Interviewer: What is the target, and where does the binder sit?

Designer: It is a transcriptional regulator from Carnobacteriaceae, possibly a single domain. The binder, a nanobody, covers a site of helices, strands and loops. All structures here are computed, and each effect reflects a model's rating of the interface, not a measurement.

Interviewer: The target sequence is MKDLFEFELAQVKPSVVICPKYEQTFRILGKRWNAMIIEVLRQGECRFSQLSRAIEGLSDRVLTERLREMEQEDLIEKNTECPEHVKFTYRLTQKGLELAQATQSLKEWAQKWITEDCQEEKNSIE

The starting nanobody is QVQLQESGGGLVQAGGSLRLSCAASGNISTDGDNGWYRQAPGKEREFVAAILYDDDTNYADSVKGRFTISRDNAKNTVYLQMNSLKPEDTAVYYCASNGGDYWGQGTQVTVSS

Predicted structure:
Amino acid sequence: MKDLFEFELAQVKPSVVICPKYEQTFRILGKRWNAMIIEVLRQGECRFSQLSRAIEGLSDRVLTERLREMEQEDLIEKNTECPEHVKFTYRLTQKGLELAQATQSLKEWAQKWITEDCQEEKNSIE
Amino acid sequence: QVQLQESGGGLVQAGGSLRLSCAASGNISTDGDNGWYRQAPGKEREFVAAILYDDDTNYADSVKGRFTISRDNAKNTVYLQMNSLKPEDTAVYYCASNGGDYWGQGTQVTVSS
Repeated sequence: MKDLFEFELAQVKPSVVICPKYEQTFRILGKRWNAMIIEVLRQGECRFSQLSRAIEGLSDRVLTERLREMEQEDLIEKNTECPEHVKFTYRLTQKGLELAQATQSLKEWAQKWITEDCQEEKNSIE
Repeated sequence: QVQLQESGGGLVQAGGSLRLSCAASGNISTDGDNGWYRQAPGKEREFVAAILYDDDTNYADSVKGRFTISRDNAKNTVYLQMNSLKPEDTAVYYCASNGGDYWGQGTQVTVSS
């Protein structure tokens, strides 16, 4: 009875409950720091050290690995157009910008439901 | 305390070679983007070479094919191998972290003709 019941439920479930494309998306967004790196870059291109300083607790070693993964996914790119200015920066690709835009609903959700202090609450207190 | 320390400069005849080293202190990591820059007397500081977080390298046209940037992150050290040196390469060479957030004091390289 129980084995037959569980078999019938498994056969009734949708054949595609979690699309592999959506699963891969959350492997990117689900890693600690990745959504924050994307949000910092959404606000403007950054040098490596600016990214490292913008996100407390993010080590250079972890940042290096996350940038490598994001570049392999075509989410970020290097900006090397001005080598005489001696600064190499990172920016979101078009694919990365669209992902960052897709996550704006999560920020709106957090503003409504998360009660901890955040940058916007600190700014309004001042 | 936090600094980058260059070494390996000196006087060399044209056609010779030098290897510069840049040792980072414990607060500065060589895991990210690192570079070498130089300044000749009366000139502005110019880019020489960079090694990025993924080991991708970039060179100024004037040194391409003659200079090689590398690093050893376990030693927290960046290197510049300079071959086929020319009198025009005479300058103070500076290492920099992240394109100029941190700079060393510089090491003199003099190439005699």

Numbering is sequential along each chain, and each mutant is compared with the parent sequence, the best so far. What do the binder changes G32R and G99D do?

Designer: They come out far behind in the prediction. These CDR1 and CDR3 glycines graze the target, G32 at F48 and T64, G99 at K87. The mutant cannot be placed reliably, so neither change can be singled out.

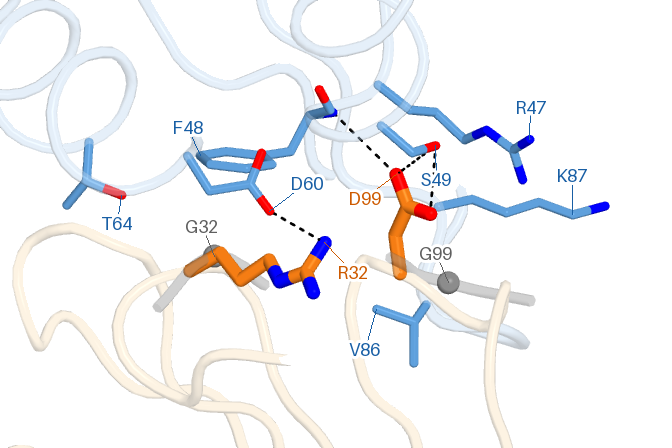
G32R and G99D near target F48, T64 and K87, with old side chains gray, new ones orange and target residues blue. Throughout, dashed lines are the polar contacts of just the one model drawn; only those that persist from model to model count as bonds in the text.

Interviewer: What about N58Y with N98T?

Designer: That pair comes out far ahead and becomes the parent sequence. In CDR2, Y58 keeps asparagine's contact with target F88 and also reaches T80. Binder position 98 lets go of target S49, while binder D33 gains target F48. The ring's broader surface may help, but the changes share the credit.

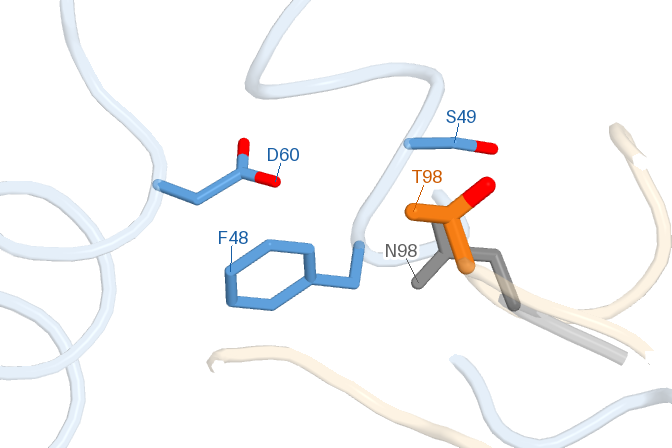
N98T with target F48, S49 and D60.

Interviewer: And D101N?

Designer: It falls far behind. This CDR3 aspartate hydrogen-bonds to target S49 and forms a salt bridge with target R53. Neutral asparagine touches both but hydrogen-bonds only to R53, suggesting that this arginine-rich patch prefers an acid.

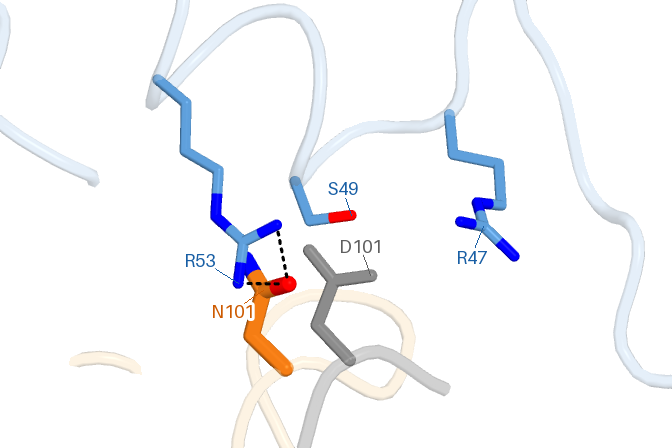
D101N with target R47, S49 and R53.

Interviewer: How does Y53F fare?

Designer: It comes out about level, so tyrosine stays. Either CDR2 ring nestles among target F48, T64, L67, R68 and Y90. Phenylalanine loses hydrogen bonds to target E71 and the L67 backbone, while its own backbone bonds to R68. The ring appears to matter more than the hydroxyl.

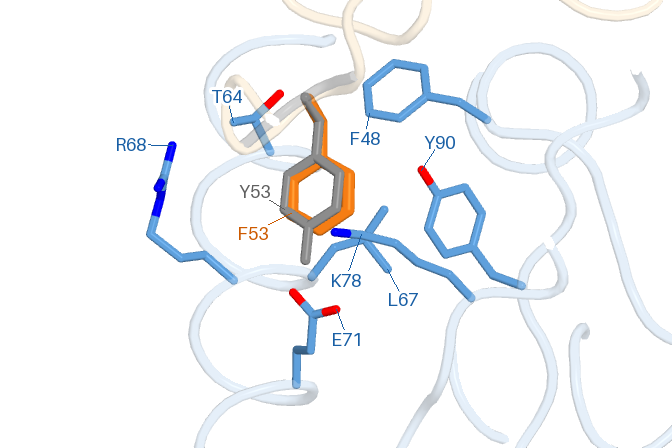
Y53F with target F48, L67, E71 and Y90.

Interviewer: What of D31Y with G100P?

Designer: The prediction puts them ahead, and both carry forward. In CDR1, Y31 keeps aspartate's contact with target D60 and its backbone bond to T64, and adds R61. In CDR3, proline brushes target R53, where glycine had no lasting contact. Removing an acid beside D60 or stiffening the loop could help, although binder D101 loses its R53 bridge.

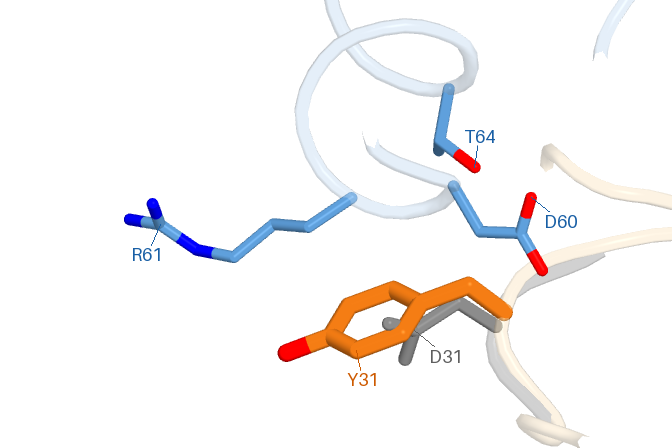
D31Y with target D60, R61 and T64.

Interviewer: And Y53R?

Designer: That mutant lands far behind. Of tyrosine's target partners, arginine retains only F48. A flexible, charged chain seems a poor substitute for a ring here.

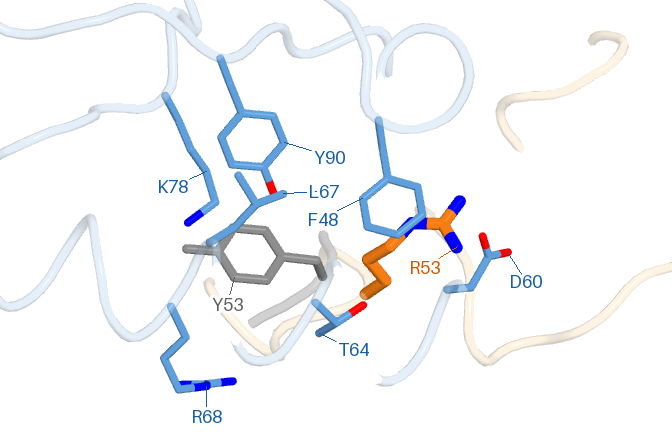
Y53R with target F48, R68 and Y90.

Interviewer: What happens with G32N and L52F?

Designer: Together they come out far behind. In the parent sequence, G32 skims target F48 and T64, and L52 in CDR2 rests against target K78 and F88. Both replacements are bulkier, but without a dependable predicted arrangement, crowding is only a guess.

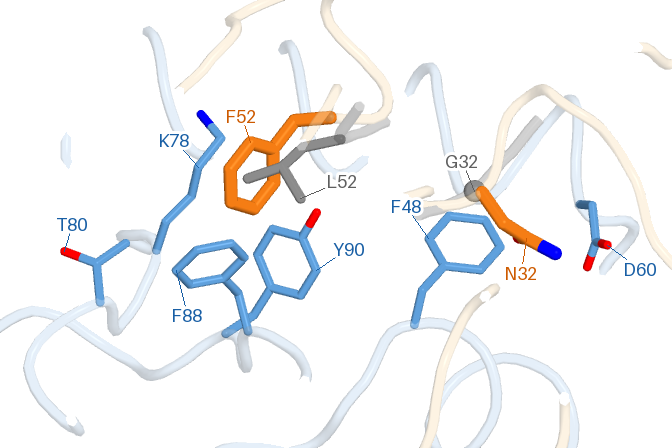
G32N and L52F with target F48, K78 and F88.

Interviewer: And Y53F on the current parent sequence?

Designer: Again it is roughly level and is not kept. The ring packing survives, and a backbone bond to target R68 replaces tyrosine's hydrogen bonds. Binder D101 regains its bridge to target R53, without evident net benefit.

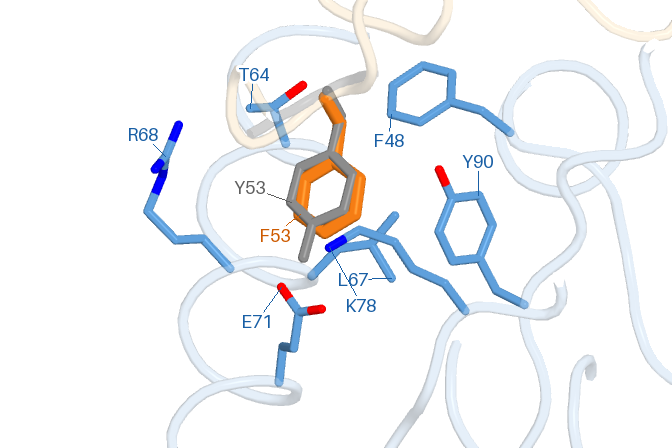
Y53F with target T64, R68 and E71.

Interviewer: What does D54R do?

Designer: It drops far behind in the prediction. This CDR2 aspartate pairs with target K78, despite the nearby negative E71. Arginine pairs with E71 instead, but approaches the positive target R68. The original charge arrangement apparently fits better.

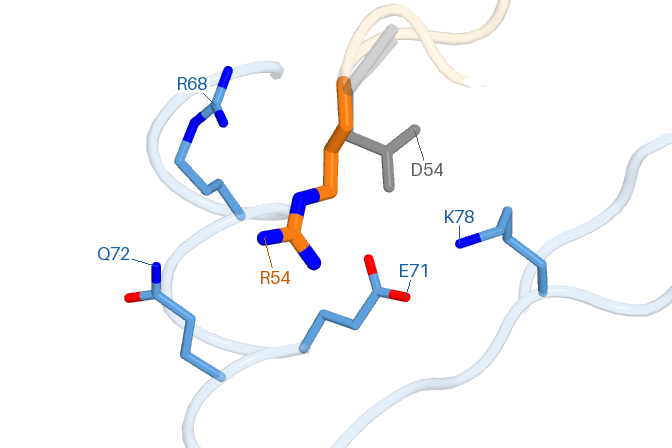
D54R with target R68, E71 and K78.

Interviewer: And T98G?

Designer: It comes out ahead and joins the parent sequence. Threonine by now leans on target F48, whereas glycine makes backbone-to-backbone hydrogen bonds with F48 and S49. The neighboring G99 and P100 backbones gain bonds to target F88 and R47, respectively. Shedding the side chain probably lets CDR3 settle closer.

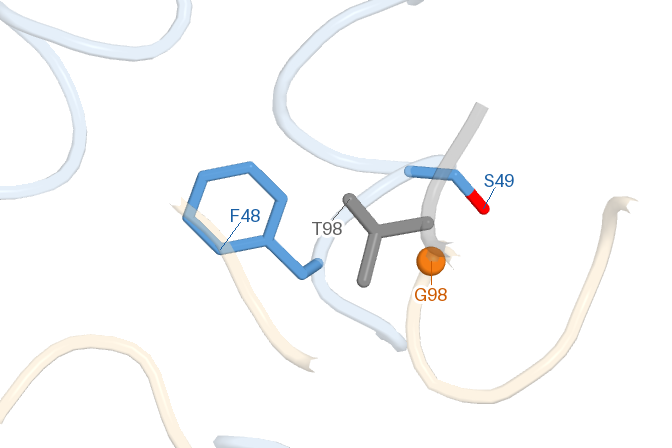
T98G with target F48 and S49.

Interviewer: How about D54G with D56W?

Designer: The pair ends up far behind. Both CDR2 aspartates form salt bridges with target K78, while their replacements make only glancing contacts. Binder Y53 also loses target F48 and its bond to L67. The missing charges are a plausible cause.

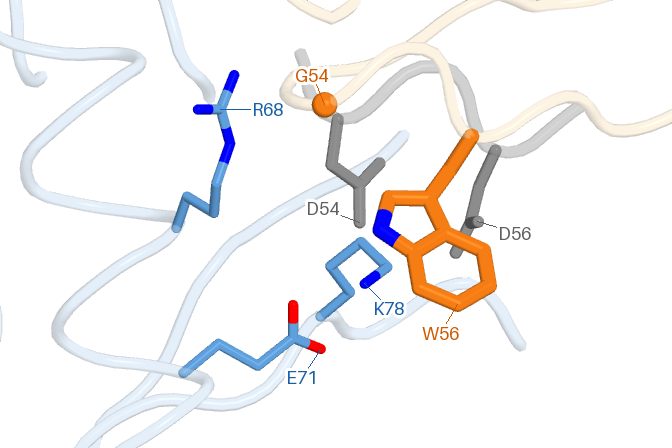
D54G and D56W with target R68, E71 and K78.

Interviewer: And G32Y?

Designer: The prediction places it far behind. Where glycine hardly meets the target, tyrosine lies against F48, S49, S52 and D60 and hydrogen-bonds to S52. Those added contacts do not explain the result; the loop may need glycine's small size or backbone freedom.

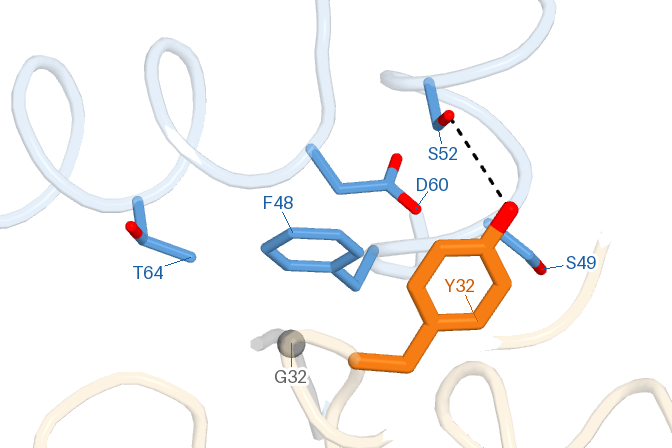
G32Y with target F48, S49, S52 and D60.

Interviewer: What about L52Y?

Designer: It comes out far behind. Tyrosine touches target K78 and F88 as leucine does, but binder Y58 loses target T80 and F88. The larger ring may displace its neighbor.

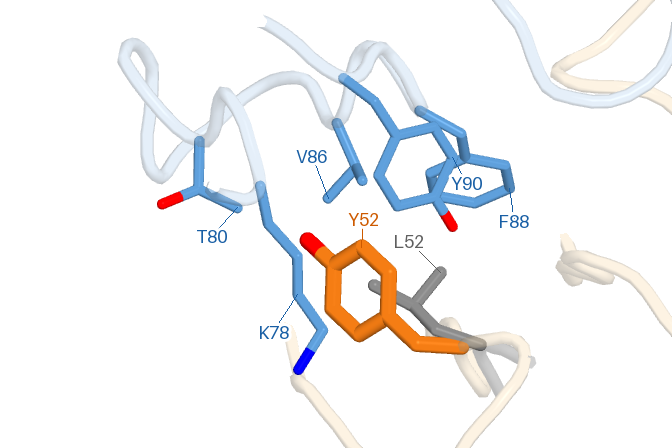
L52Y with target K78, T80 and F88.

Interviewer: And Y31F together with Y53F?

Designer: They come out about even, leaving the parent sequence unchanged. F31 still lies against target D60 and R61, and F53 keeps tyrosine's packing partners. Their backbones bond to target T64 and R68, respectively. Neither hydroxyl looks essential.

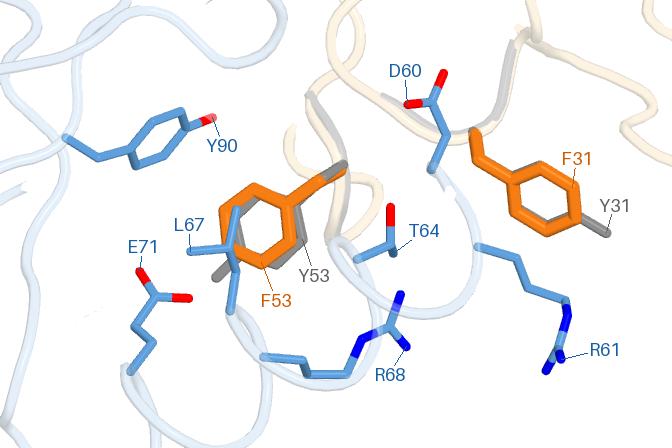
Y31F and Y53F with target D60, R61, R68 and Y90.

Interviewer: How do D33E and Y53S fare?

Designer: They fall far behind. In CDR1, glutamate keeps target F48 but loses aspartate's packing and hydrogen bond with Y90. Serine bonds to Y90 but gives up target L67, R68 and E71. Either the longer acid or the missing ring could be responsible.

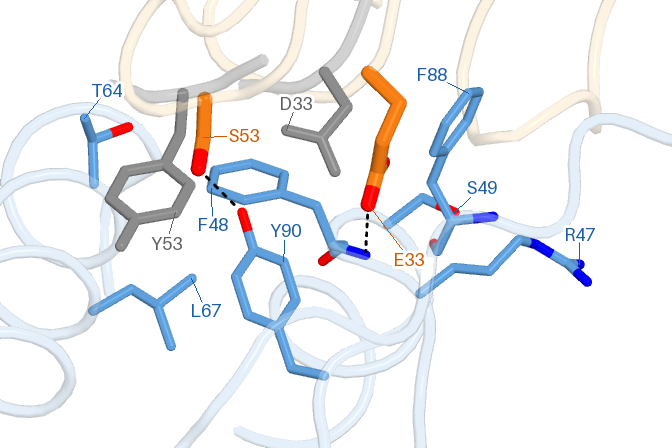
D33E and Y53S with target F48, T64 and Y90.

Interviewer: What about L52D with P100W?

Designer: This mutant is far behind in the prediction. Aspartate keeps leucine's partners and adds a salt bridge to target K78. Tryptophan trades proline's contacts with target R47 and K87 for V86 and F88. Placing a charge against F88 or rearranging CDR3 may outweigh the new bridge.

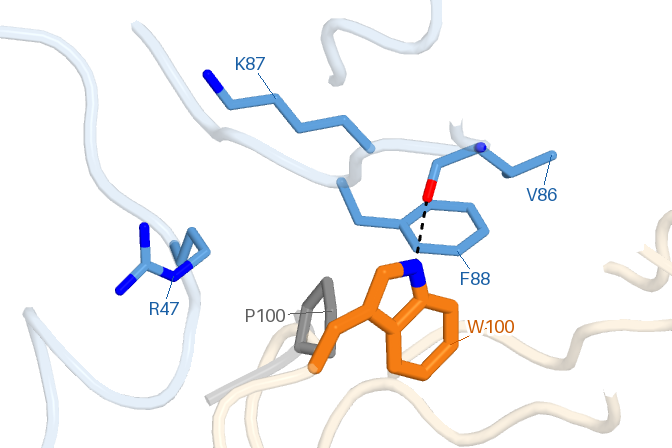
P100W with target R47, V86, K87 and F88.

Interviewer: And G32D?

Designer: It comes out far behind. Aspartate presses on target F48, which glycine only grazes, while binder D33 loses F48 and framework Y37 loses its bond to the target V86 backbone. A side chain here seems to disturb the wider fit.

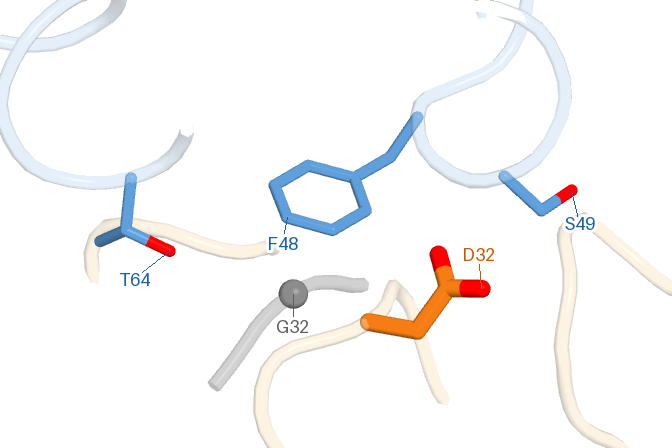
G32D with target F48, S49 and T64.

Interviewer: What does D33F do?

Designer: It comes out behind. Phenylalanine reaches target F88 but abandons aspartate's contacts with F48 and Y90, including the hydrogen bond. Binder Y53 loses F48 too, suggesting that a short polar residue fits better beside that ring.

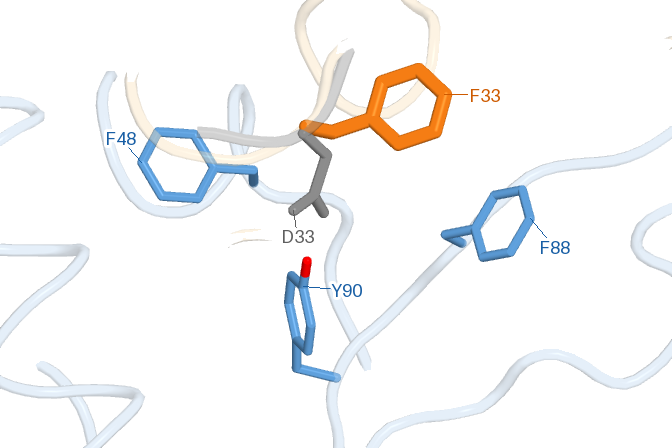
D33F with target F48, F88 and Y90.

Interviewer: Which design is best overall?

Designer: The one carrying D31Y, N58Y, N98G and G100P, which comes out far ahead of the start with a confidently predicted interface. Its sequence is QVQLQESGGGLVQAGGSLRLSCAASGNISTYGDNGWYRQAPGKEREFVAAILYDDDTYYADSVKGRFTISRDNAKNTVYLQMNSLKPEDTAVYYCASGGPDYWGQGTQVTVSS

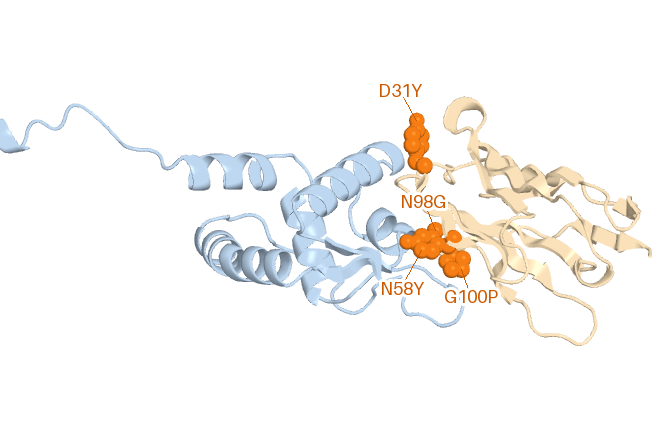
The final complex, with the target pale blue, the binder pale orange and side chains that differ from the start as orange spheres.

Interviewer: What does this target want from a binder?

Designer: The predictions favor an aromatic ring at binder position 53, against the target's helices and Y90, and another at 31, against target D60 and R61. Tyrosine or phenylalanine serves at both. Around target F88 they favor binder L52 and Y58, although the gains involving Y31 and Y58 each come with a second change.

They also favor aspartates: binder D33 for target Y90, D54 and D56 for target K78, and D101 for target R47, S49 and R53. In CDR3, glycine at 98, followed by G99 and P100, suits hydrogen bonding through the backbone.

They argue against adding a side chain at binder position 32, enlarging 33 or 52, removing the ring at 53, reversing the charge at 54 or neutralizing 101, even when the replacement makes new contacts.